User: How can a small protein grip a surface where oily side chains lie among polar and charged groups? The target is a DUF7795 domain-containing protein from Zingiber officinale.

Target: MELTAEVAVTADTNVQVLNRKLELDRVYSKLGEKITGIFRDYMTKVTEFEELADVGKRFLTGFHRVTAMFRTVELQKTSNNISRIIDANWNEHMKTYVEAGCKQQSQSVQNMYNSHSCVLGLRDNLKNAEALLNELDCLKEDAIAVTEAATKSATALDDSFCEEMLKDISFEEEKEPLPKHPQDTSISEVMLMKIISDMLKLDYAMQKNIVLNLNIGTSVSELEGCCLLWNLHPYIDDDIIHRAWQYVPSHDQSSR

Starting minibinder: SVDVDIEVKDLVITVTIIDPDGEVTILTFPISPDSDVIVFQEKKGDVTPVQIIFTDKDGDERVAQILIDGKQKEIQVLVQEANANN

This is the structural model for those sequences.
Amino acid sequence: MELTAEVAVTADTNVQVLNRKLELDRVYSKLGEKITGIFRDYMTKVTEFEELADVGKRFLTGFHRVTAMFRTVELQKTSNNISRIIDANWNEHMKTYVEAGCKQQSQSVQNMYNSHSCVLGLRDNLKNAEALLNELDCLKEDAIAVTEAATKSATALDDSFCEEMLKDISFEEEKEPLPKHPQDTSISEVMLMKIISDMLKLDYAMQKNIVLNLNIGTSVSELEGCCLLWNLHPYIDDDIIHRAWQYVPSHDQSSR
Amino acid sequence: SVDVDIEVKDLVITVTIIDPDGEVTILTFPISPDSDVIVFQEKKGDVTPVQIIFTDKDGDERVAQILIDGKQKEIQVLVQEANANN
């Protein structure tokens, strides 16, 4: 009777330990699936941010080229049609004078317009980049919230009993083949989202500082420096981006 | 639409800019006696680039580059030597 009672109590405890292990495995498996889905969407938007940076580079390069052209003022010496005195009455006389003899100056005015158009394109590019950063931040925060909810569920399953179960499972896991724990992958994905978001915010801040200081008076050497800095992406660690792509499911190759 | 009026009087070029809201901006460029004043401008929608070539009060040839964007409410001014650097 007493031996049977001790065996029955021990067997009942073992069933409770197994059931809690199974519940913990389900919690972490659901976490892994949800985080990987969020991470895939996150990396798609990272690609879109990189594409916007390439568009911005083209606008900035265009601004540099066109601005240098309109600062070069040369009078053509192929004829003696040098402009006469233009009186205070601008009207039709001045328009006629522009049209009749000074096509190079008309091109310089067009180049000034074109350089400003590049700045307007860069400003729109910044708005789109900021919107993408906000979307990336929302995905990151969703992943953090999902992780926190899963942690609370695991804690609710039992603190001290779970601790004893984890100790026993860890010892037995050393004897059994150990699969990768889904929680380790999810932790890496969330950490990558945090690191990448910080890098992209710094890259955006650099882009914003460049664009907000552009005008027709920006020096050629300053523009050369701005183009170099934009192209270098000095706050982006390419190794981190490469590691992040290793977590994206490969059969979902519509992005490549 | 932006209105731009350019007048030369008393050895001064006066550029009067009236934006779509009726706000007035006045730019002035002193010139030497007998300076030629050559103006190029072209309205393109809400943007009006203006270039003014003149001889300043010190006898140097200058180019005033004026960009007016009525939509963005921006006026940018650059004055440089007429013999541009390469």
């Amino acid at each position: 009777m007493e031996l049977t009672a001790e065996v029955a109590v021990t067997a009942d405890t073992n069933v409770q330990v197994l059931n809690r292990k199974l519940e913990l495995d389900r919690v972490y498996s659901k976490l892994g699936e949800k985080i990987t889905g969020i991470f895939r969407d996150y990396m798609t938007k990272v690609t879109e941010f990189e594409e916007l940076a390439d568009v911005g580079k083209r606008f900035l390069t265009g601004f540099h080229r066109v601005t240098a052209m309109f600062r070069t003022v040369e009078l053509q010496k192929t004829s003696n049609n040098i402009s006469r005195i233009i009186d205070a009455n601008w009207n039709e006389h001045m328009k006629t004078y522009v049209e009749a003899g000074c096509k190079q100056q008309s091109q310089s005015v067009q180049n000034m317009y074109n350089s400003h158009s590049c700045v307007l394109g860069l400003r729109d590019n910044l708005k789109n980049a900021e919107a993408l950063l906000n979307e990336l931040d929302c995905l990151k925060e969703d992943a953090i919230a999902v992780t926190e909810a899963a942690t609370k569920s695991a804690t609710a399953l039992d603190d001290s009993f779970c601790e004893e179960m984890l100790k026993d499972i860890s010892f037995e896991e050393e004897k059994e083949p150990l699969p990768k724990h889904p929680q380790d992958t999810s932790i890496s994905e969330v950490m990558l989202m945090k690191i990448i978001s910080d890098m992209l915010k710094l890259d955006y801040a650099m882009q914003k500082n460049i664009v907000l200081n552009l005008n027709i008076g920006t020096s050629v050497s300053e523009l050369e420096g701005c183009c170099l800095l934009w192209n270098l992406h000095p706050y982006i660690d390419d190794d981190i981006i490469h590691r992040a792509w290793q977590y994206v499911p490969s059969h979902d190759q519509s992005s490549r | 639409s932006v209105d731009v009026d350019i007048e030369v009087k008393d050895l001064v070029i006066t550029v009067t800019i009236i934006d779509p809201d009726g706000e007035v901006t006045i730019l002035t460029f002193p010139i030497s006696p007998d300076s030629d004043v050559i103006v190029f401008q072209e309205k393109k929608g809400d943007v009006t680039p203006v270039q003014i070539i003149f001889t300043d009060k010190d006898g140097d040839e200058r180019v005033a580059q004026i960009l007016i964007d009525g939509k963005q409410k921006e006026i940018q001014v650059l004055v440089q030597e007429a013999n541009a650097n390469n």

Expert: It has to cover nonpolar patches while leaving polar groups a partner or access to water. Here, binder strands lie across target helices and loops. All structures and binding effects are computed estimates, untested by experiment. Each step is compared with the incumbent, the best design so far.

User: What comes of glutamine in place of Leu67, together with tyrosine in place of Gln76?

Expert: The pair ranks far lower. Binder Leu67 rests against target Met112, His116 and Ile216, while Gln76 meets target Asn215 and hydrogen-bonds to the Ile216 backbone. The variant has no reliable placement, and this step cannot apportion the loss between the substitutions.

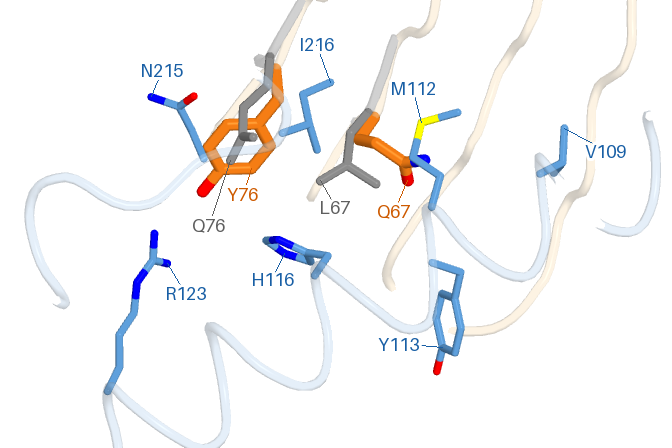
Gln67 and Tyr76 (orange) overlay the old side chains (gray) on the earlier pose, near target Met112, His116 and Ile216 (blue). The close-ups each come from a single predicted structure, whose polar contacts are dashed; the discussion ignores those that don't recur across predictions.

User: And glutamine in place of Val47?

Expert: It is a much poorer predicted binder. Valine nestles against target Tyr113 and His116, whereas the glutamine variant cannot be confidently positioned. A longer, polar side chain probably suits those rings badly.

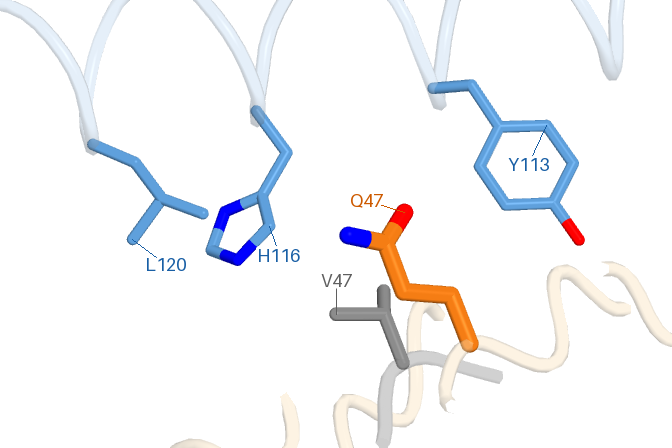
Glutamine in place of Val47, beside target Tyr113, His116 and Leu120.

User: What about asparagine in place of Ile38, plus serine in place of Ala84?

Expert: This ranks higher and becomes the incumbent. Strand residue Ile38 only grazes target Ser83, Arg84 and Tyr97, and loop residue Ala84 brushes target Arg71, Thr72 and Val73. Neither replacement holds a steady contact, and the binder shifts position. The contacts do not explain the gain, and neither substitution can take sole credit.

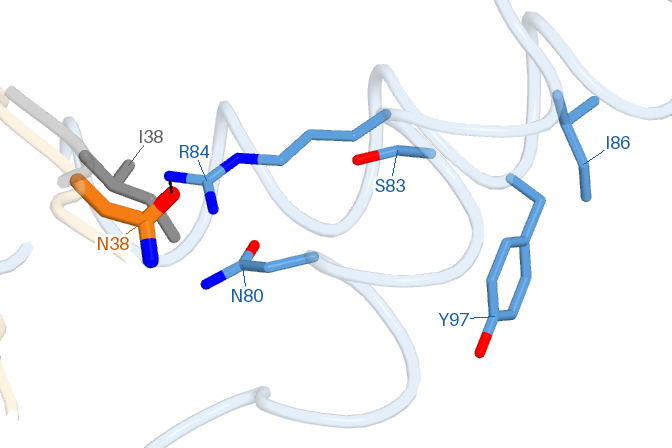
Asparagine in place of Ile38, with target Ser83, Arg84 and Tyr97.

User: How does glutamate in place of Val37 fare?

Expert: Far lower in rank. This loop valine has no lasting target contact, yet with glutamate the binder's placement becomes uncertain. The added charge may be unfavorable, but no lost contact at this position accounts for the result.

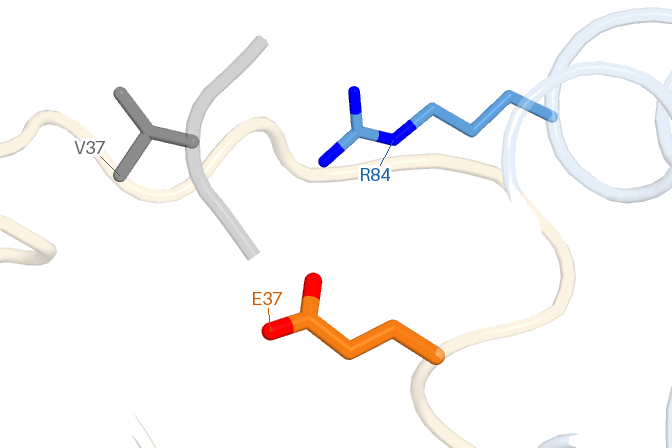
Glutamate in place of Val37, overlaid on the earlier pose near target Arg84.

User: What does phenylalanine in place of Lys44 do?

Expert: It makes a better predicted binder and is carried forward. The loop lysine hydrogen-bonds to target Gln110 and leans on Tyr113. Phenylalanine gives up the bond but lies against both residues, suggesting that a broad nonpolar ring is worth more here.

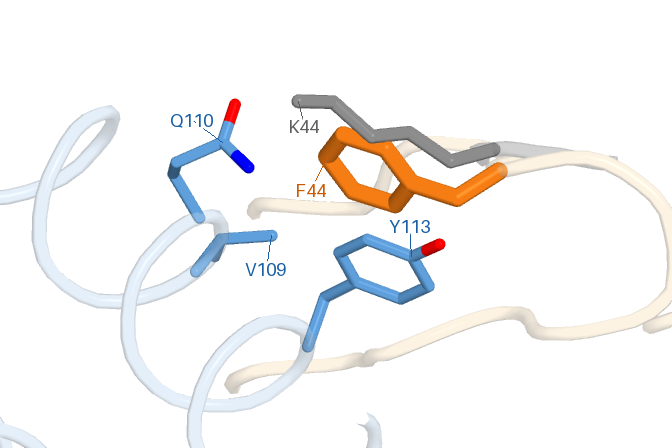
Phenylalanine in place of Lys44, by target Val109, Gln110 and Tyr113.

User: And alanine in place of Val47?

Expert: The design ranks far lower. Alanine loses target Tyr113 and hardly reaches His116. Elsewhere, binder Glu42 gains contact with target Val109, while binder Leu67 leaves target Met112. Together with the glutamine result, this suggests that the strand position needs both nonpolar character and enough bulk.

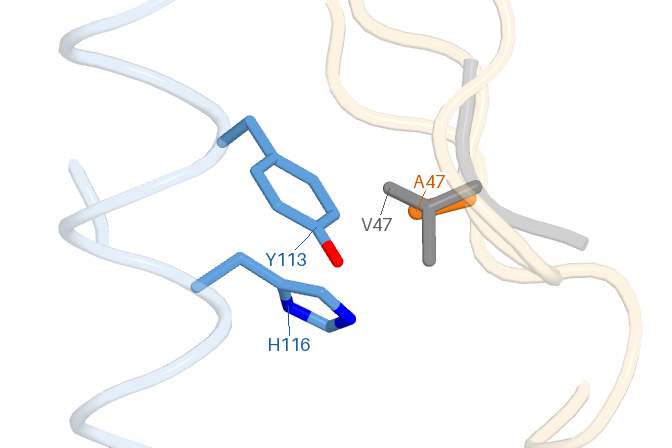
Alanine in place of Val47, facing target Tyr113 and His116.

User: What happens with leucine in place of Gln76?

Expert: A much poorer predicted binder results. Leucine still touches target Ile216, but the backbone hydrogen bond and the Asn215 contact disappear, and binder Ala82 parts from target Leu75. Glutamine's amide likely satisfies a backbone group that a hydrocarbon cannot.

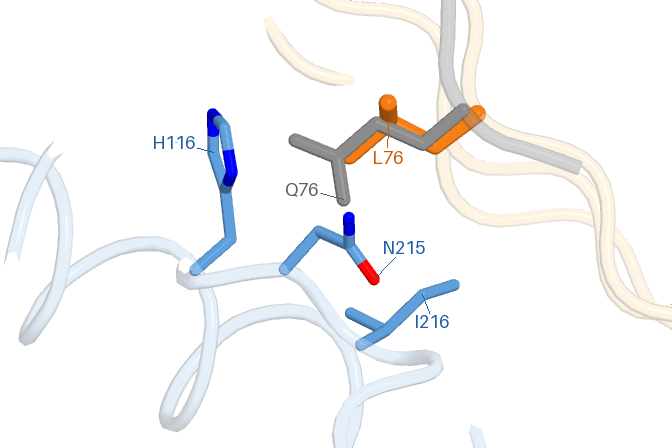
Leucine in place of Gln76, near target His116, Asn215 and Ile216.

User: How about alanine in place of Glu42?

Expert: That ranks lower. The strand glutamate only skims target Val109, while alanine sits against target Ile86. This exchange offers no clear explanation for the drop.

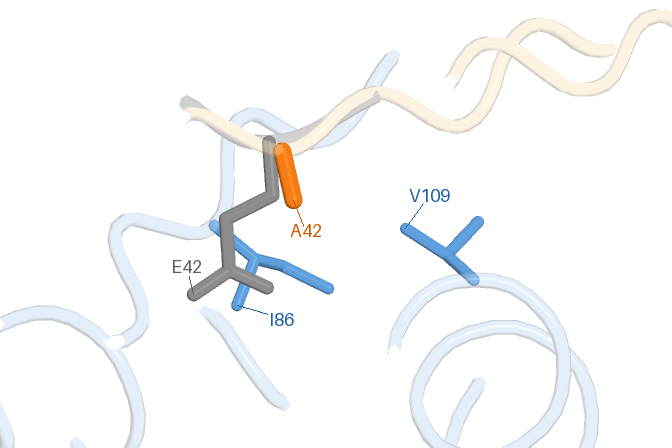
Alanine in place of Glu42, near target Ile86 and Val109, with the old binder overlaid on the new pose.

User: And valine in place of Gln65?

Expert: It is a poorer predicted binder. From its strand, glutamine spans target Phe70 and Met112, but valine keeps only Met112. Binder Leu78 and Ala82 also lose target Arg71 and Leu75, respectively. Valine is more hydrophobic, but apparently lacks the reach.

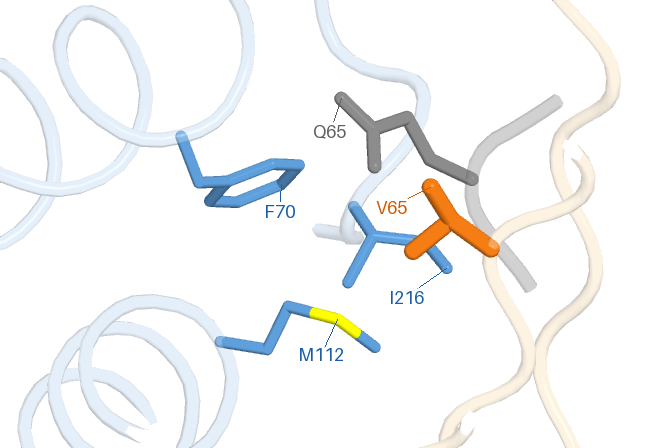
Valine in place of Gln65, with target Phe70, Met112 and Ile216.

User: What follows from alanine in place of Val63?

Expert: The ranking is about level, so the incumbent stays. Valine has no consistent partner at this stage, and alanine meets target Val73 without evident benefit.

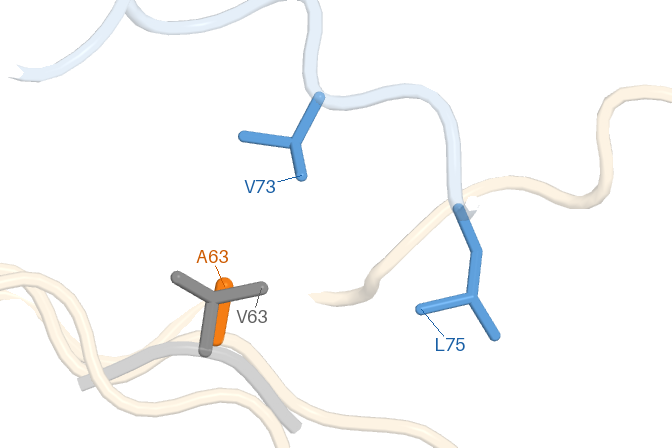
Alanine in place of Val63, beside target Val73 and Leu75.

User: What about alanine in place of Leu67?

Expert: This step ranks far lower. Leucine bridges target Met112, His116 and Ile216, and with alanine no dependable binding arrangement emerges. A lone methyl group probably leaves that largely nonpolar patch unfilled.

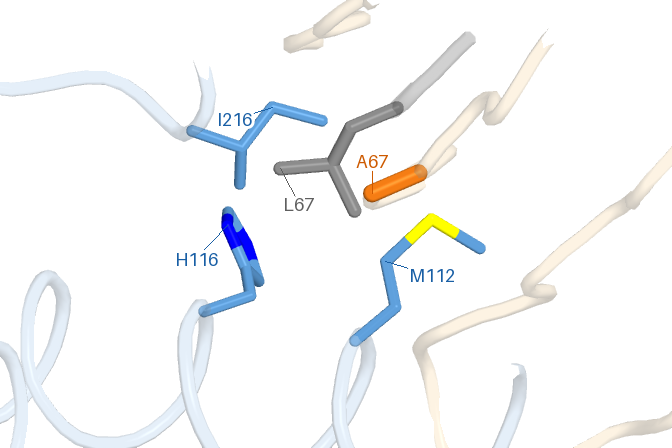
Alanine in place of Leu67, with target Met112, His116 and Ile216.

User: And valine in place of Gln72?

Expert: It gives a far poorer predicted binder. The loop glutamine lies against target Leu120, while the valine variant's position is uncertain. Valine might seem a natural partner for leucine, but its short, branched side chain may lose reach or disturb the loop.

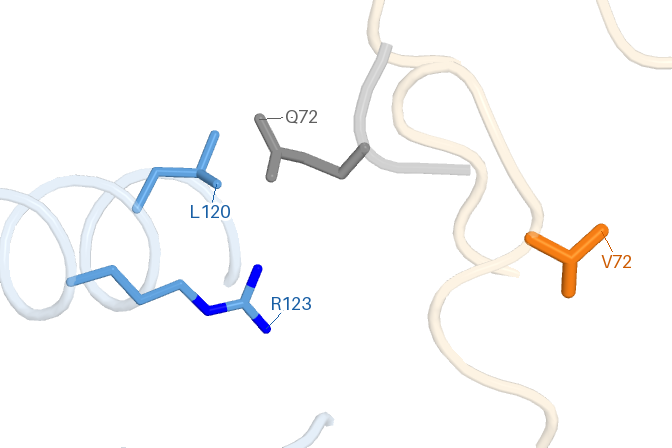
Valine in place of Gln72, overlaid on the earlier pose near target Leu120 and Arg123.

User: How does aspartate in place of Ser84 compare?

Expert: It ranks about the same, and serine is retained. Neither side chain steadily engages the target, which may be why this loop tolerates the charge.

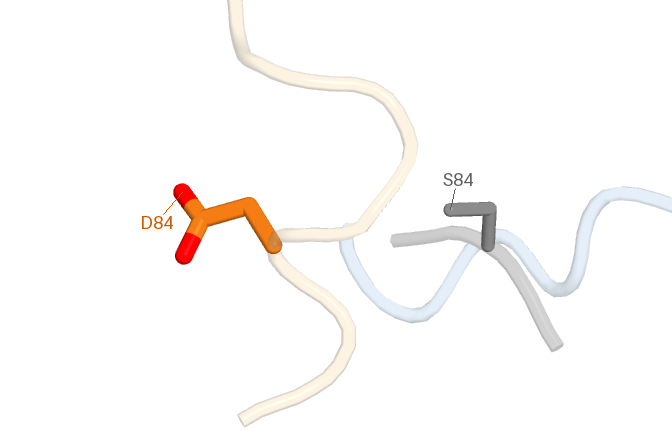
Aspartate in place of Ser84, with the old binder overlaid on the new pose and no target residue nearby.

User: What about phenylalanine in place of Gln65?

Expert: The variant ranks higher and becomes the incumbent. Like glutamine, phenylalanine contacts target Phe70 and Met112, although binder Leu67 loses Met112 and binder Ala82 loses target Leu75. The ring plausibly combines the reach that valine lacks with a closer chemical match to aromatic and sulfur-containing neighbors.

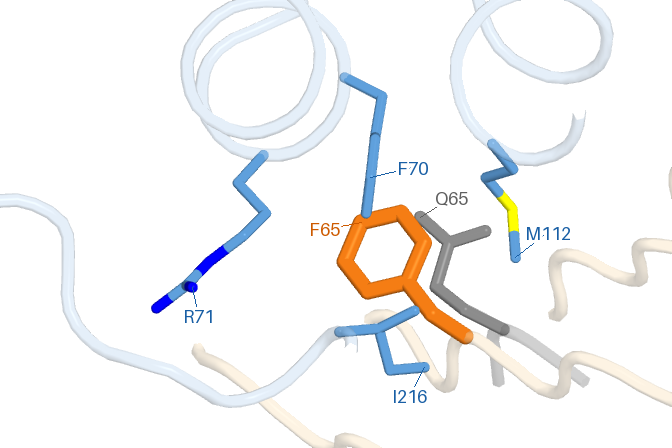
Phenylalanine in place of Gln65, among target Phe70, Arg71, Met112 and Ile216.

User: Which design leads overall?

Expert: The one carrying Asn38, Phe44, Phe65 and Ser84. It ranks far higher than the start and has a confidently modeled interface.

Its sequence: SVDVDIEVKDLVITVTIIDPDGEVTILTFPISPDSDVNVFQEKFGDVTPVQIIFTDKDGDERVAFILIDGKQKEIQVLVQEANSNN

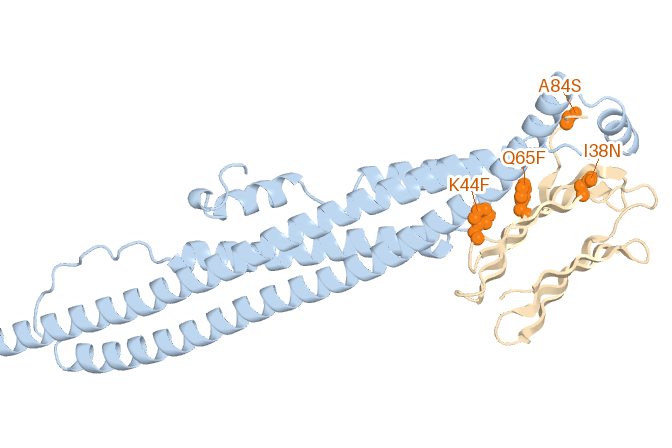
The whole complex shows the target in pale blue, the binder in pale orange and the substituted side chains as orange spheres.

User: What does this target want from a binder?

Expert: The predictions favor a well-filled nonpolar center: binder Val47 against target Tyr113 and His116, Pro49 against Val109 and Met112, and Leu67 against His116 and Ile216. They also favor aromatic rings at binder positions 44 and 65, next to target Tyr113 and Phe70, respectively.

Around that center, they favor keeping binder Gln76 for its bond to the target backbone, and Gln72 beside target Leu120. Binder Gln51, Asp69 and Gln80 hydrogen-bond to the target, and Glu61 and Glu74 form salt bridges with target Lys77 and Arg123, though no step tests these.

The substitutions to avoid are those that shrink Val47 or Leu67, make position 47 polar, strip the amide from Gln76, or put valine at 65 or 72. Glutamate at 37 and alanine at 42 are also disfavored, for less evident reasons.